# Nanobody changes against a Clostridium DUF5643 domain-containing protein

The target is a DUF5643 domain-containing protein from Clostridium.

Target sequence: MLKIDTKEIKLNNSFTLENGEKIILEKYTSNALGQNIFCRVENYNKNESYDIALRGTDDLGNKVGFFMKRSSKDSMVLRYSNIDRNLDENAKELILTPYAVKFPEQGGKLSNDFEQVGEEFKISLE

Starting nanobody, numbered sequentially along the chain: QVQLQESGGGLVQPGGSLRLSCAASGTTLGRVENGWYRQAPGKERELVASITSGGITEYAESVEGRFTISRDNVKNTLYLQMNSLKPEDTAMYYCRDLYTSSWGQGTQVTVSS

Here is the predicted structure of the unmutated complex.
């Protein structure tokens, strides 16, 4: 079984959705398979669910983004998107702003009209 | 304009099989991650299976061993092979391209005797 070295960084950033759900970033992980942010969810509202994105830059000016890969009533995983390239190994800080869009209640195609749902925050990668 | 078109859903008996397809236009699948999600009435949309740009797959515990995700980069199409289907698999199934954060309109899978 191949073991992959994983860098872990504790986080404590948070933001609150319009439905009252609070998303609390708890851990950033980085390894050869990619980067993820693990979150806890408080005040879960099963009747209103959202797609989530964190968008911004690193301290070197490169664009970065984390997009919701998985969610449940008490947790969420946001996965790094390598839009242009992998996260720069020399990046020391991420500057991120949270965005969300509501899933339709009856299912169907999701609008791409993400709206900002919280203020910019920083994550130290050191 | 990005479009993801799912197909292959339908009515099937328990133990049966279906193969879902998702044809993409306006984006190239496989740049970050692609996935199949499902949403049953009254439930949240949940990840069923995902595949990375390098071909690494993940599955929900409830479907592991029964479902197989794959991507054909030449046809720009994502697939979900669904075997040993159970009534609990009944849901609308959605294709997602994480690179563009885009979703398809869904295809209904109904498992009923």
């Amino acid at each position: 079984m191949l073991k992959i070295d994983t860098k872990e960084i504790k986080l404590n950033n948070s933001f609150t959705l319009e439905n009252g759900e609070k998303i609390i970033l708890e851990k950033y992980t980085s390894n050869a398979l990619g980067q993820n942010i693990f979150c806890r969810v408080e005040n879960y509202n099963k009747n209103e669910s959202y797609d989530i994105a964190l968008r911004g830059t690193d301290d070197l000016g490169n664009k970065v983004g984390f997009f919701m890969k998985r969610s449940s009533k008490d947790s969420m995983v946001l996965r790094y998107s390598n839009i242009d390239r992998n996260l720069d190994e020399n990046a020391k800080e991420l500057i991120l702003t949270p965005y969300a869009v509501k899933f339709p209640e009856q299912g169907g195609k999701l609008s791409n009209d993400f709206e900002q749902v919280g203020e910019e925050f920083k994550i130290s990668l050191e | 304009q990005v479009q993801l078109q799912e197909s292959g859903g339908g009515l099937v008996q328990p133990g049966g099989s279906l193969r879902l397809s998702c044809a993409a236009s306006g984006t190239t699948l496989g740049r970050v991650e692609n996935g199949w999600y499902r949403q049953a009435p009254g439930k949240e949309r949940e990840l069923v299976a995902s595949i990375t740009s390098g071909g690494i797959t993940e599955y929900a515990e409830s479907v592991e061993g029964r479902f197989t995700i794959s991507r054909d980069n030449v046809k720009n199409t994502l697939y979900l092979q669904m075997n040993s289907l159970k009534p609990e698999d009944t849901a609308m199934y959605y294709c997602r391209d994480l690179y563009t954060s885009s979703w398809g309109q869904g295809t209904q899978v109904t498992v009923s005797s």

All structures and binding effects here are computed, and only experiments could confirm them.

## CDR3 and its CDR1 neighbour

What does p.Tyr99Trp do in the nanobody's CDR3?

Predicted affinity stays about the same, and the starting design remains the parent sequence. Tyr99 rests against the target's Ile83. The tryptophan variant cannot be placed reliably on the target, so what the larger ring touches is unknown.

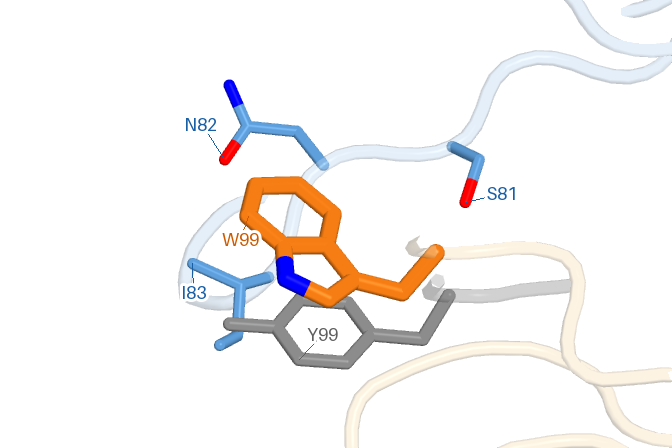
The change p.Tyr99Trp beside target Ser81, Asn82 and Ile83, with the old side chain gray, the new one orange and target residues blue. The close-ups each come from a single predicted structure, whose polar contacts are dashed; the text counts only contacts that most of the models share.

How does p.Arg96Phe, at the base of CDR3, fare?

The modelled interaction gets weaker, and the change is dropped. Arg96 forms a salt bridge with target Asp51 and a hydrogen bond to the backbone of Met68. The variant's binding geometry is uncertain, but a phenyl ring offers neither a charge nor a hydrogen-bond donor, which probably explains the loss.

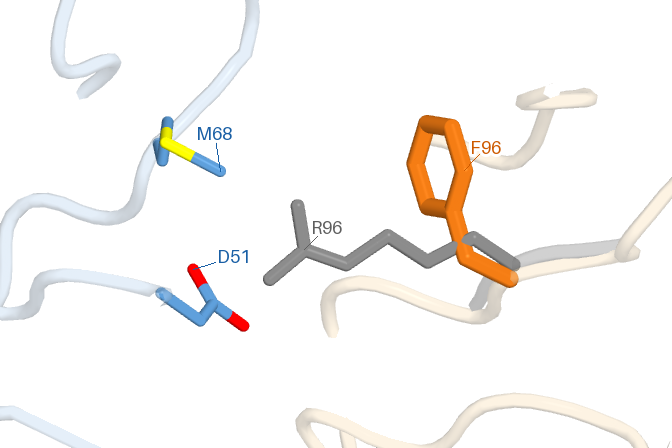
The change p.Arg96Phe with target Asp51 and Met68.

What follows from p.Val32Leu/p.Arg96Glu, in CDR1 and CDR3?

Predicted affinity decreases, so neither change is kept. Val32 lies against target Ser81 and Asn82, and no dependable model shows how leucine would fit. Glutamate at 96 could repel Asp51, the target residue that arginine attracts, although this round cannot separate the two effects.

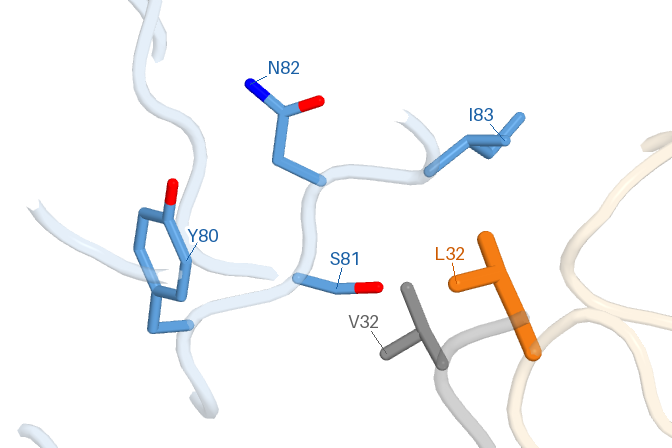
The change p.Val32Leu near target Ser81, Asn82 and Ile83.

What happens with p.Leu98Phe in CDR3?

The modelled interaction gets stronger, and this variant becomes the parent sequence. Leu98 touches target Phe67 and Arg79, whereas Phe98 touches Phe67 and Lys69. A broad ring plausibly fits better against an aromatic neighbour and the hydrocarbon stem of a lysine.

Other contacts shift too. The binder's Val32 reaches Ile83, and its Glu44 leaves Ser49 for Ser72 and the backbone of Lys73. Binder Glu33 stops packing against Lys69, and binder Arg45 loses its hydrogen bond to the Gly108 backbone.

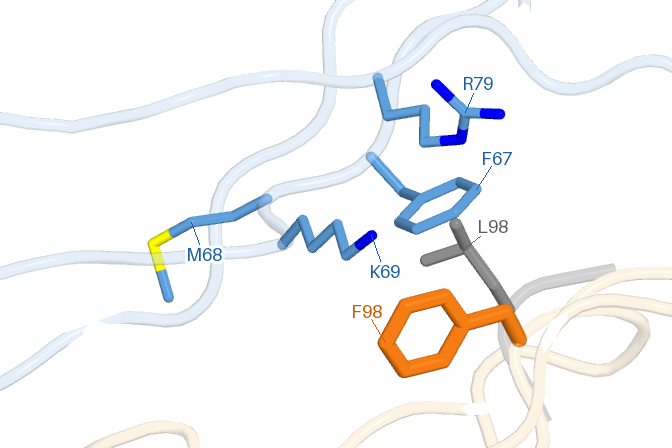
The change p.Leu98Phe among target Phe67, Met68, Lys69 and Arg79.

## The contacts with target Ile83, Lys69 and Arg70

Where does p.Glu58Leu/p.Tyr99Leu, in CDR2 and CDR3, lead?

Predicted affinity decreases sharply, and the parent sequence stands. Glu58 forms salt bridges with target Lys69 and Arg70, while Tyr99 leans on Ile83. The variant yields no trustworthy complex. Losing the acid beside those basic residues is a likely cause, but the change at 99 may contribute.

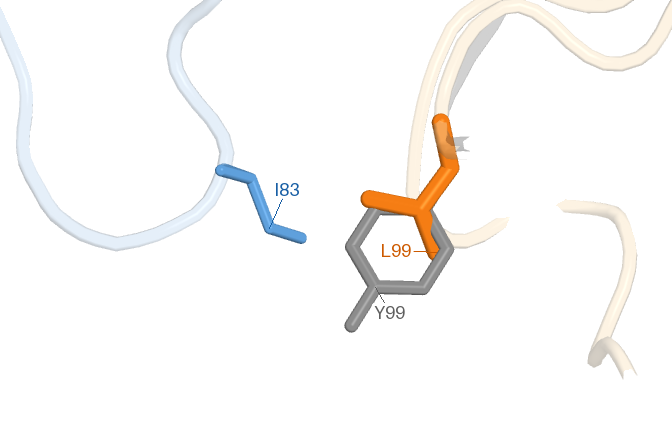
The change p.Tyr99Leu near target Ile83, with the variant laid onto the parent's pose.

What is the effect of p.Tyr99Gly?

The modelled interaction is essentially unchanged, and tyrosine stays. Where the ring sits against target Ile83, glycine only grazes Ser81 and Ile83. The ring therefore seems to contribute little in this parent sequence.

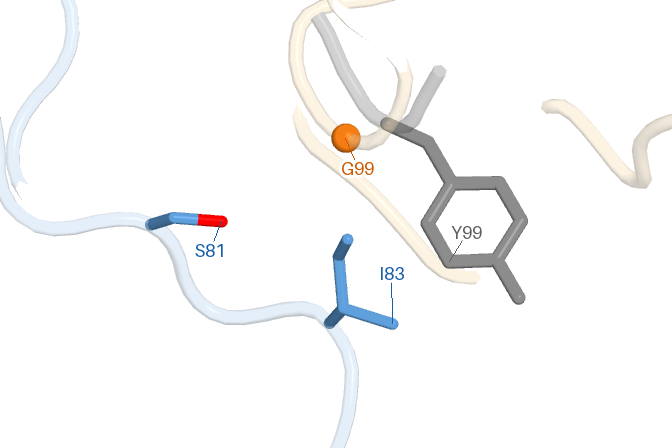
The change p.Tyr99Gly beside target Ser81 and Ile83.

How does p.Val32Met/p.Arg96Gly/p.Tyr99Phe turn out?

The modelled interaction gets much weaker, and all three changes are discarded. Val32 and Tyr99 both touch target Ile83, and the new contacts cannot be read because the variant's placement is uncertain. Glycine at 96 gives up the side chain that pairs with Asp51, a reasonable suspect given the result with phenylalanine there.

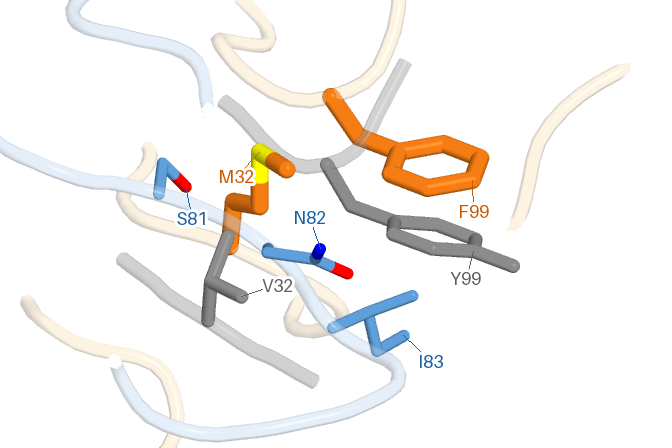
The changes p.Val32Met/p.Tyr99Phe near target Ser81, Asn82 and Ile83.

## CDR2 around target Lys69

What comes of p.Ile56Pro/p.Glu58Ala, both in CDR2?

There is a large decrease in predicted affinity, and the pair is dropped. Ile56 only brushes the target's Leu33, but Glu58 pairs with Lys69 and Arg70, which alanine cannot do. Proline might also distort the loop. With no reliable model of the complex, either explanation remains open.

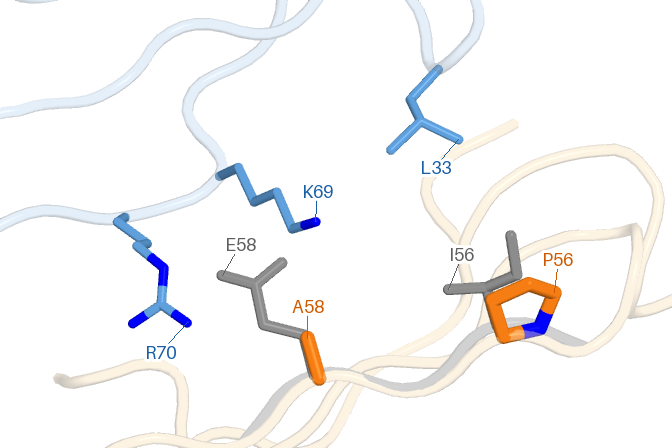
The changes p.Ile56Pro/p.Glu58Ala with target Leu33, Lys69 and Arg70, the variant laid onto the parent's pose.

What does p.Glu33Gln/p.Ser50Asn/p.Glu58Tyr do across CDR1 and CDR2?

It makes the modelled interaction far weaker, so the parent sequence is retained. All three original residues engage target Lys69: Glu33 and Glu58 through salt bridges, Ser50 through a hydrogen bond. The glutamates also pair with Arg79 and Arg70, respectively. No clear binding arrangement emerges for the variant, plausibly because it removes so much negative charge facing a positive patch.

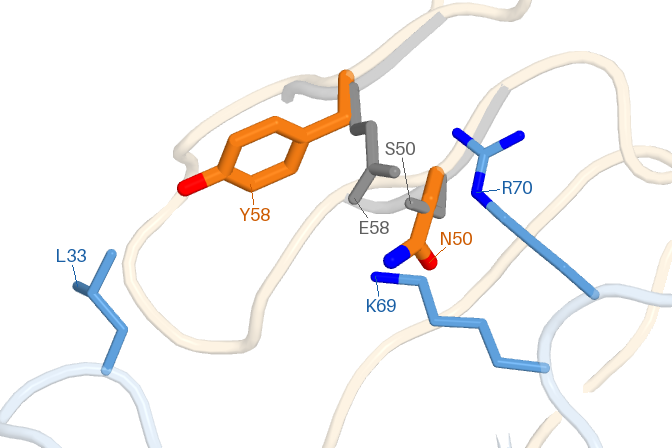
The changes p.Ser50Asn/p.Glu58Tyr near target Leu33, Lys69 and Arg70, the variant laid onto the parent's pose.

How does p.Ser50Thr fare by itself?

Predicted affinity decreases steeply, and serine stays. Threonine retains a hydroxyl like the one that bonds to target Lys69, yet the variant cannot be positioned with confidence. Its extra methyl group may crowd the site or turn the hydroxyl away, though no contacts are available to confirm this.

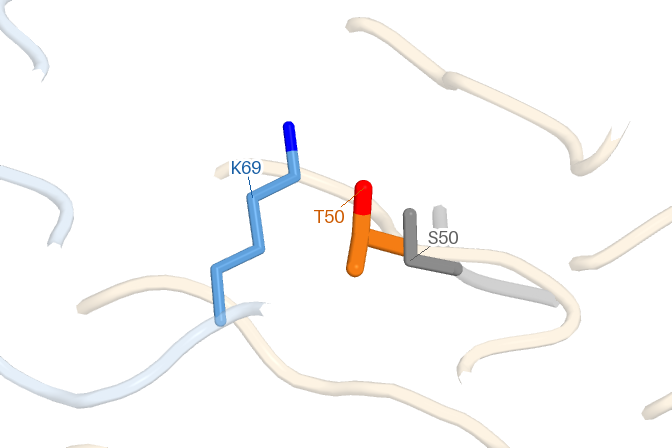
The change p.Ser50Thr beside target Lys69.

## The edges of the interface

What happens with p.Ser102Asn, at the end of CDR3?

Predicted affinity increases, and the change joins Phe98 in the parent sequence. Ser102 has no lasting contact with the target, while Asn102 lies against target Asn112. The longer side chain probably closes a gap to this polar loop. The gain comes even though binder Glu44 loses its contacts with Ser72 and Lys73.

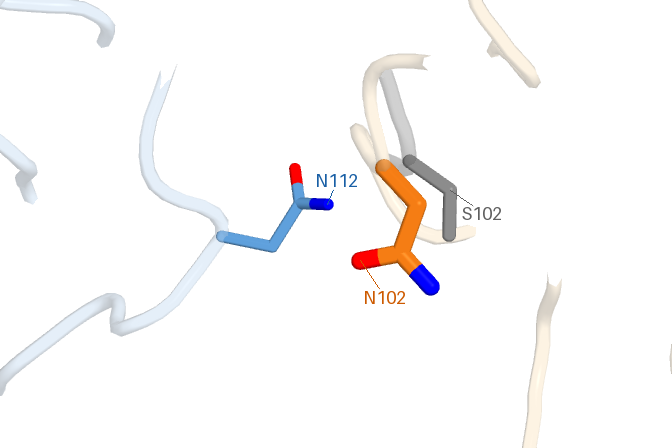
The change p.Ser102Asn beside target Asn112, with the old binder laid onto the new pose.

What is the result of p.Asn34Thr/p.Ser53His/p.Ser101Ala, one change in each CDR?

The modelled interaction gets much stronger, and all three are carried forward. Position 34 makes no persistent target contact before or after, and Ala101 sits against target Phe114 just as serine does. His53 reaches the target where Ser53 does not, lying against Asp84 and hydrogen bonding to its backbone.

Nearby, binder Arg31 gains a backbone-to-backbone hydrogen bond with Asp84, and Tyr99 gains a hydrogen bond to target Lys63. A better hold on the Asp84 loop is a plausible explanation, and alanine may suit the hydrophobic Phe114, but no single change can be credited.

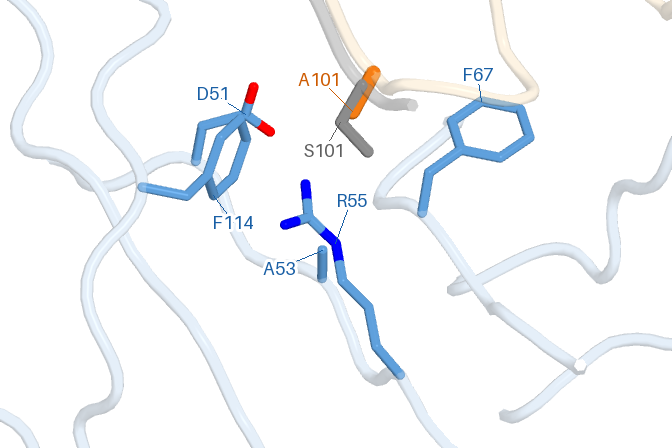
The change p.Ser101Ala among target Asp51, Arg55, Phe67 and Phe114.

Where does p.Thr28Pro/p.Val32Ile, both in CDR1, lead?

Predicted affinity increases, making this variant the parent sequence. Neither threonine nor proline at 28 holds on to the target, and Ile32 meets the same target residue as Val32, Ile83. The contacts thus leave the gain unexplained. Isoleucine may fill the space more fully, or proline may stiffen the loop.

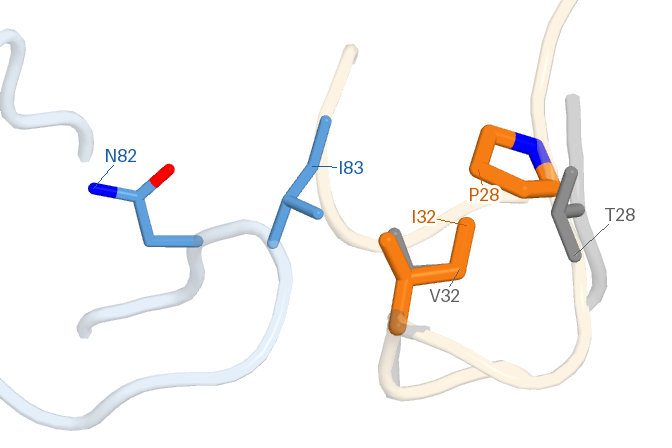
The changes p.Thr28Pro/p.Val32Ile with target Asn82 and Ile83.

## Charged and polar contacts across the CDRs

How does p.Arg31Ser/p.Glu33Asp/p.Glu58Tyr turn out?

The modelled interaction gets far weaker, and the set is rejected. Arg31 packs against target Ile83 and Asp84 and forms a salt bridge with Asp84. Ser31 keeps the backbone bond and adds a hydrogen bond to Asp84, but lacks the packing and the charge. Asp33 bonds to Ser81 instead of pairing with Lys69 and Arg79, perhaps because it is too short. Tyr58 makes no sustained contact in place of the salt bridges to Lys69 and Arg70.

Binder Ser50 also loses Lys69, His53 stops packing against Asp84, and Tyr94 stops packing against Gly108. A new bond from binder Tyr37 to the Met68 backbone apparently cannot compensate.

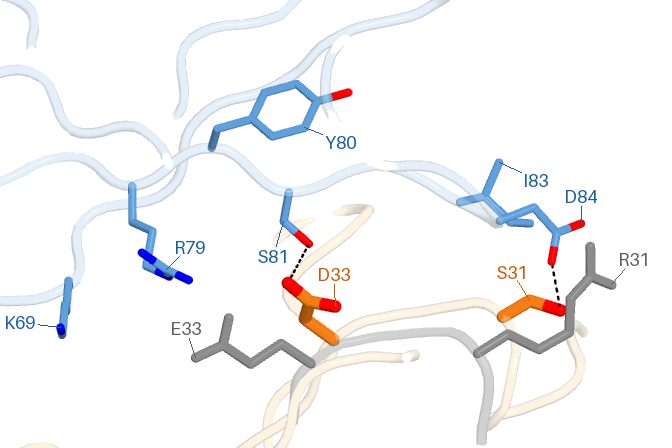
The changes p.Arg31Ser/p.Glu33Asp with target Lys69, Arg79, Ser81, Ile83 and Asp84.

What follows from p.Arg31Lys/p.Asn102Asp?

Predicted affinity decreases greatly, leaving the parent sequence in place. Lys31 preserves the packing against target Ile83 and Asp84 and the backbone bond, but not the salt bridge. Asp102 scarcely reaches Asn112, and binder Tyr94 loses contact with Leu110. Both changes look conservative, yet each erodes a contact, and either could drive the result.

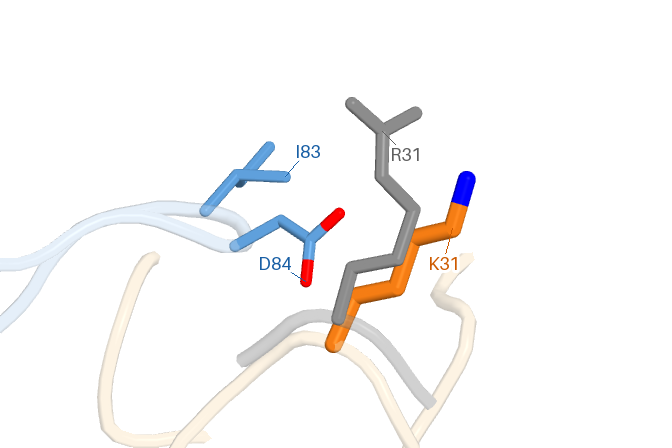
The change p.Arg31Lys beside target Ile83 and Asp84.

What does p.Phe98Arg/p.Tyr99Phe/p.Asn102Phe do within CDR3?

The modelled interaction gets much weaker, and none of the changes is kept. In the parent sequence, Phe98 lies against target Phe67 and Lys69 and bonds through its backbone to Ser81. Tyr99 bonds to Lys63 and touches Asn82 and Ile83, and Asn102 meets Asn112. The variant's position on the target is unresolved. Arginine near Lys69 could be repelled, while the new phenylalanines remove polar groups from polar surroundings.

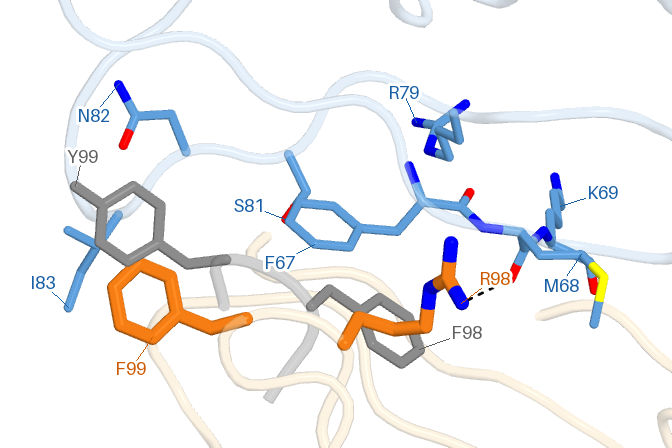
The changes p.Phe98Arg/p.Tyr99Phe near target Phe67, Lys69, Arg79, Ser81 and Ile83.

What is the effect of p.Tyr99Glu?

Predicted affinity decreases sharply, so tyrosine is retained. Glu99 still touches target Asn82 and Ile83 but makes no bond to Lys63, despite their opposite charges. Binder His53 stops packing against Asp84 and Thr100 loses its backbone bond to Arg55, while Leu47 gains contact with Arg70.

Glycine and tryptophan are tolerated here in earlier parent sequences, which lack the Lys63 bond. Tyrosine may matter more now that this bond exists, or a negative charge may sit poorly against Ile83 and near Asp84.

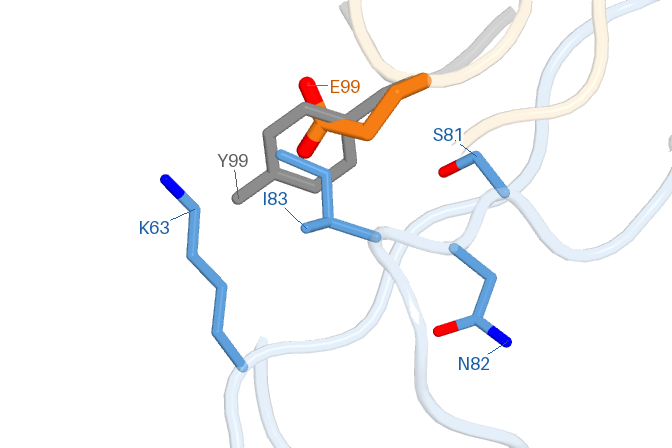
The change p.Tyr99Glu with target Lys63, Ser81, Asn82 and Ile83.

How does p.Ser50Val/p.Tyr99Phe fare?

The modelled interaction gets far weaker, and the parent sequence is kept. Each change removes a hydroxyl. Val50 loses the hydrogen bond to target Lys69, and Phe99 loses the one to Lys63 while still touching Asn82 and Ile83. Binder Glu33 also loses its salt bridge to Lys69 and Phe98 leaves Phe67, although Leu47 gains Arg70 and Ala101 gains Phe67. The result fits the earlier sensitivity of position 50, but Phe99 may share responsibility.

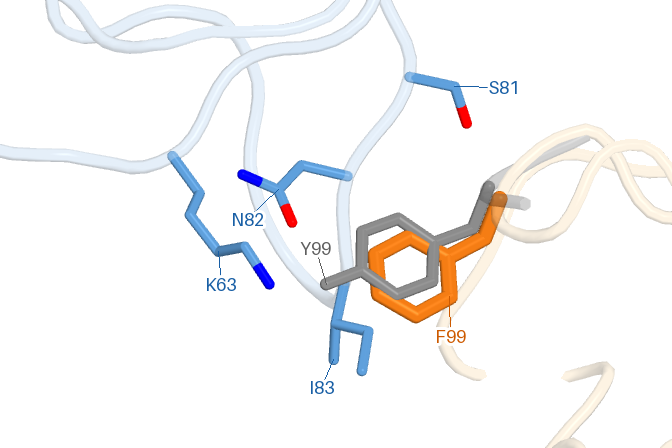
The change p.Tyr99Phe with target Lys63, Ser81, Asn82 and Ile83.

## The whole interface

The best design overall carries p.Thr28Pro/p.Val32Ile/p.Asn34Thr/p.Ser53His/p.Leu98Phe/p.Ser101Ala/p.Ser102Asn. Its predicted affinity is much higher than that of the starting nanobody, and its interface is modelled with confidence.

Its sequence is: QVQLQESGGGLVQPGGSLRLSCAASGTPLGRIETGWYRQAPGKERELVASITHGGITEYAESVEGRFTISRDNVKNTLYLQMNSLKPEDTAMYYCRDFYTANWGQGTQVTVSS

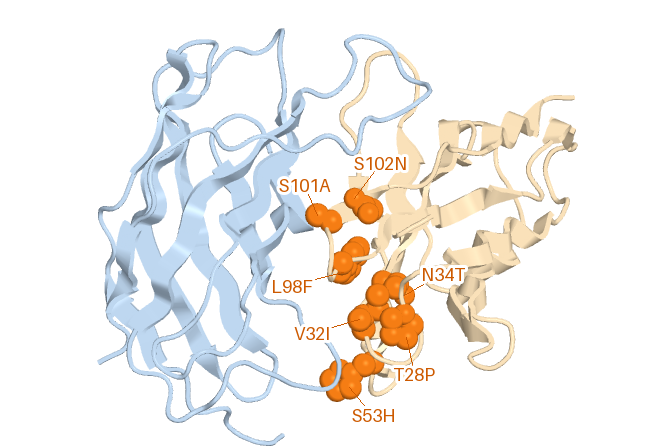
The final complex, with the target pale blue, the binder pale orange and the side chains that differ from the start shown as orange spheres.

What does this target want from a binder?

The predictions favor matching its charges with side chains of suitable reach. Binder Glu33 and Glu58 face the basic patch of Lys69, Arg70 and Arg79, with the small hydroxyl of Ser50 also bonding to Lys69. Binder Arg96 pairs with Asp51, and Arg31 with Asp84. Of these positions, only 50 and 96 are tested alone, so the case for the others rests on contacts and combined changes.

Around those pairs, the models favor an aromatic ring at 98 against target Phe67 and Lys69, and a neutral amide at 102 against Asn112. Tyrosine at 99 supplies both packing and a hydroxyl for Lys63. Ile32 against Ile83, His53 against Asp84 and Ala101 against Phe114 belong to favorable combinations, as do Pro28 and Thr34, which make no steady contact. The nanobody's framework also carries part of the interface: Tyr37 and Leu47 meet Lys69, while Arg45, Tyr94 and Trp103 cover the target loop containing Phe103, Gly108 and Leu110.

The predictions argue against removing or reversing the paired charges, enlarging Ser50, or placing an acid at 99. Even swaps that preserve charge, such as glutamate to aspartate at 33 or arginine to lysine at 31, appear in variants that lose the modelled salt bridges.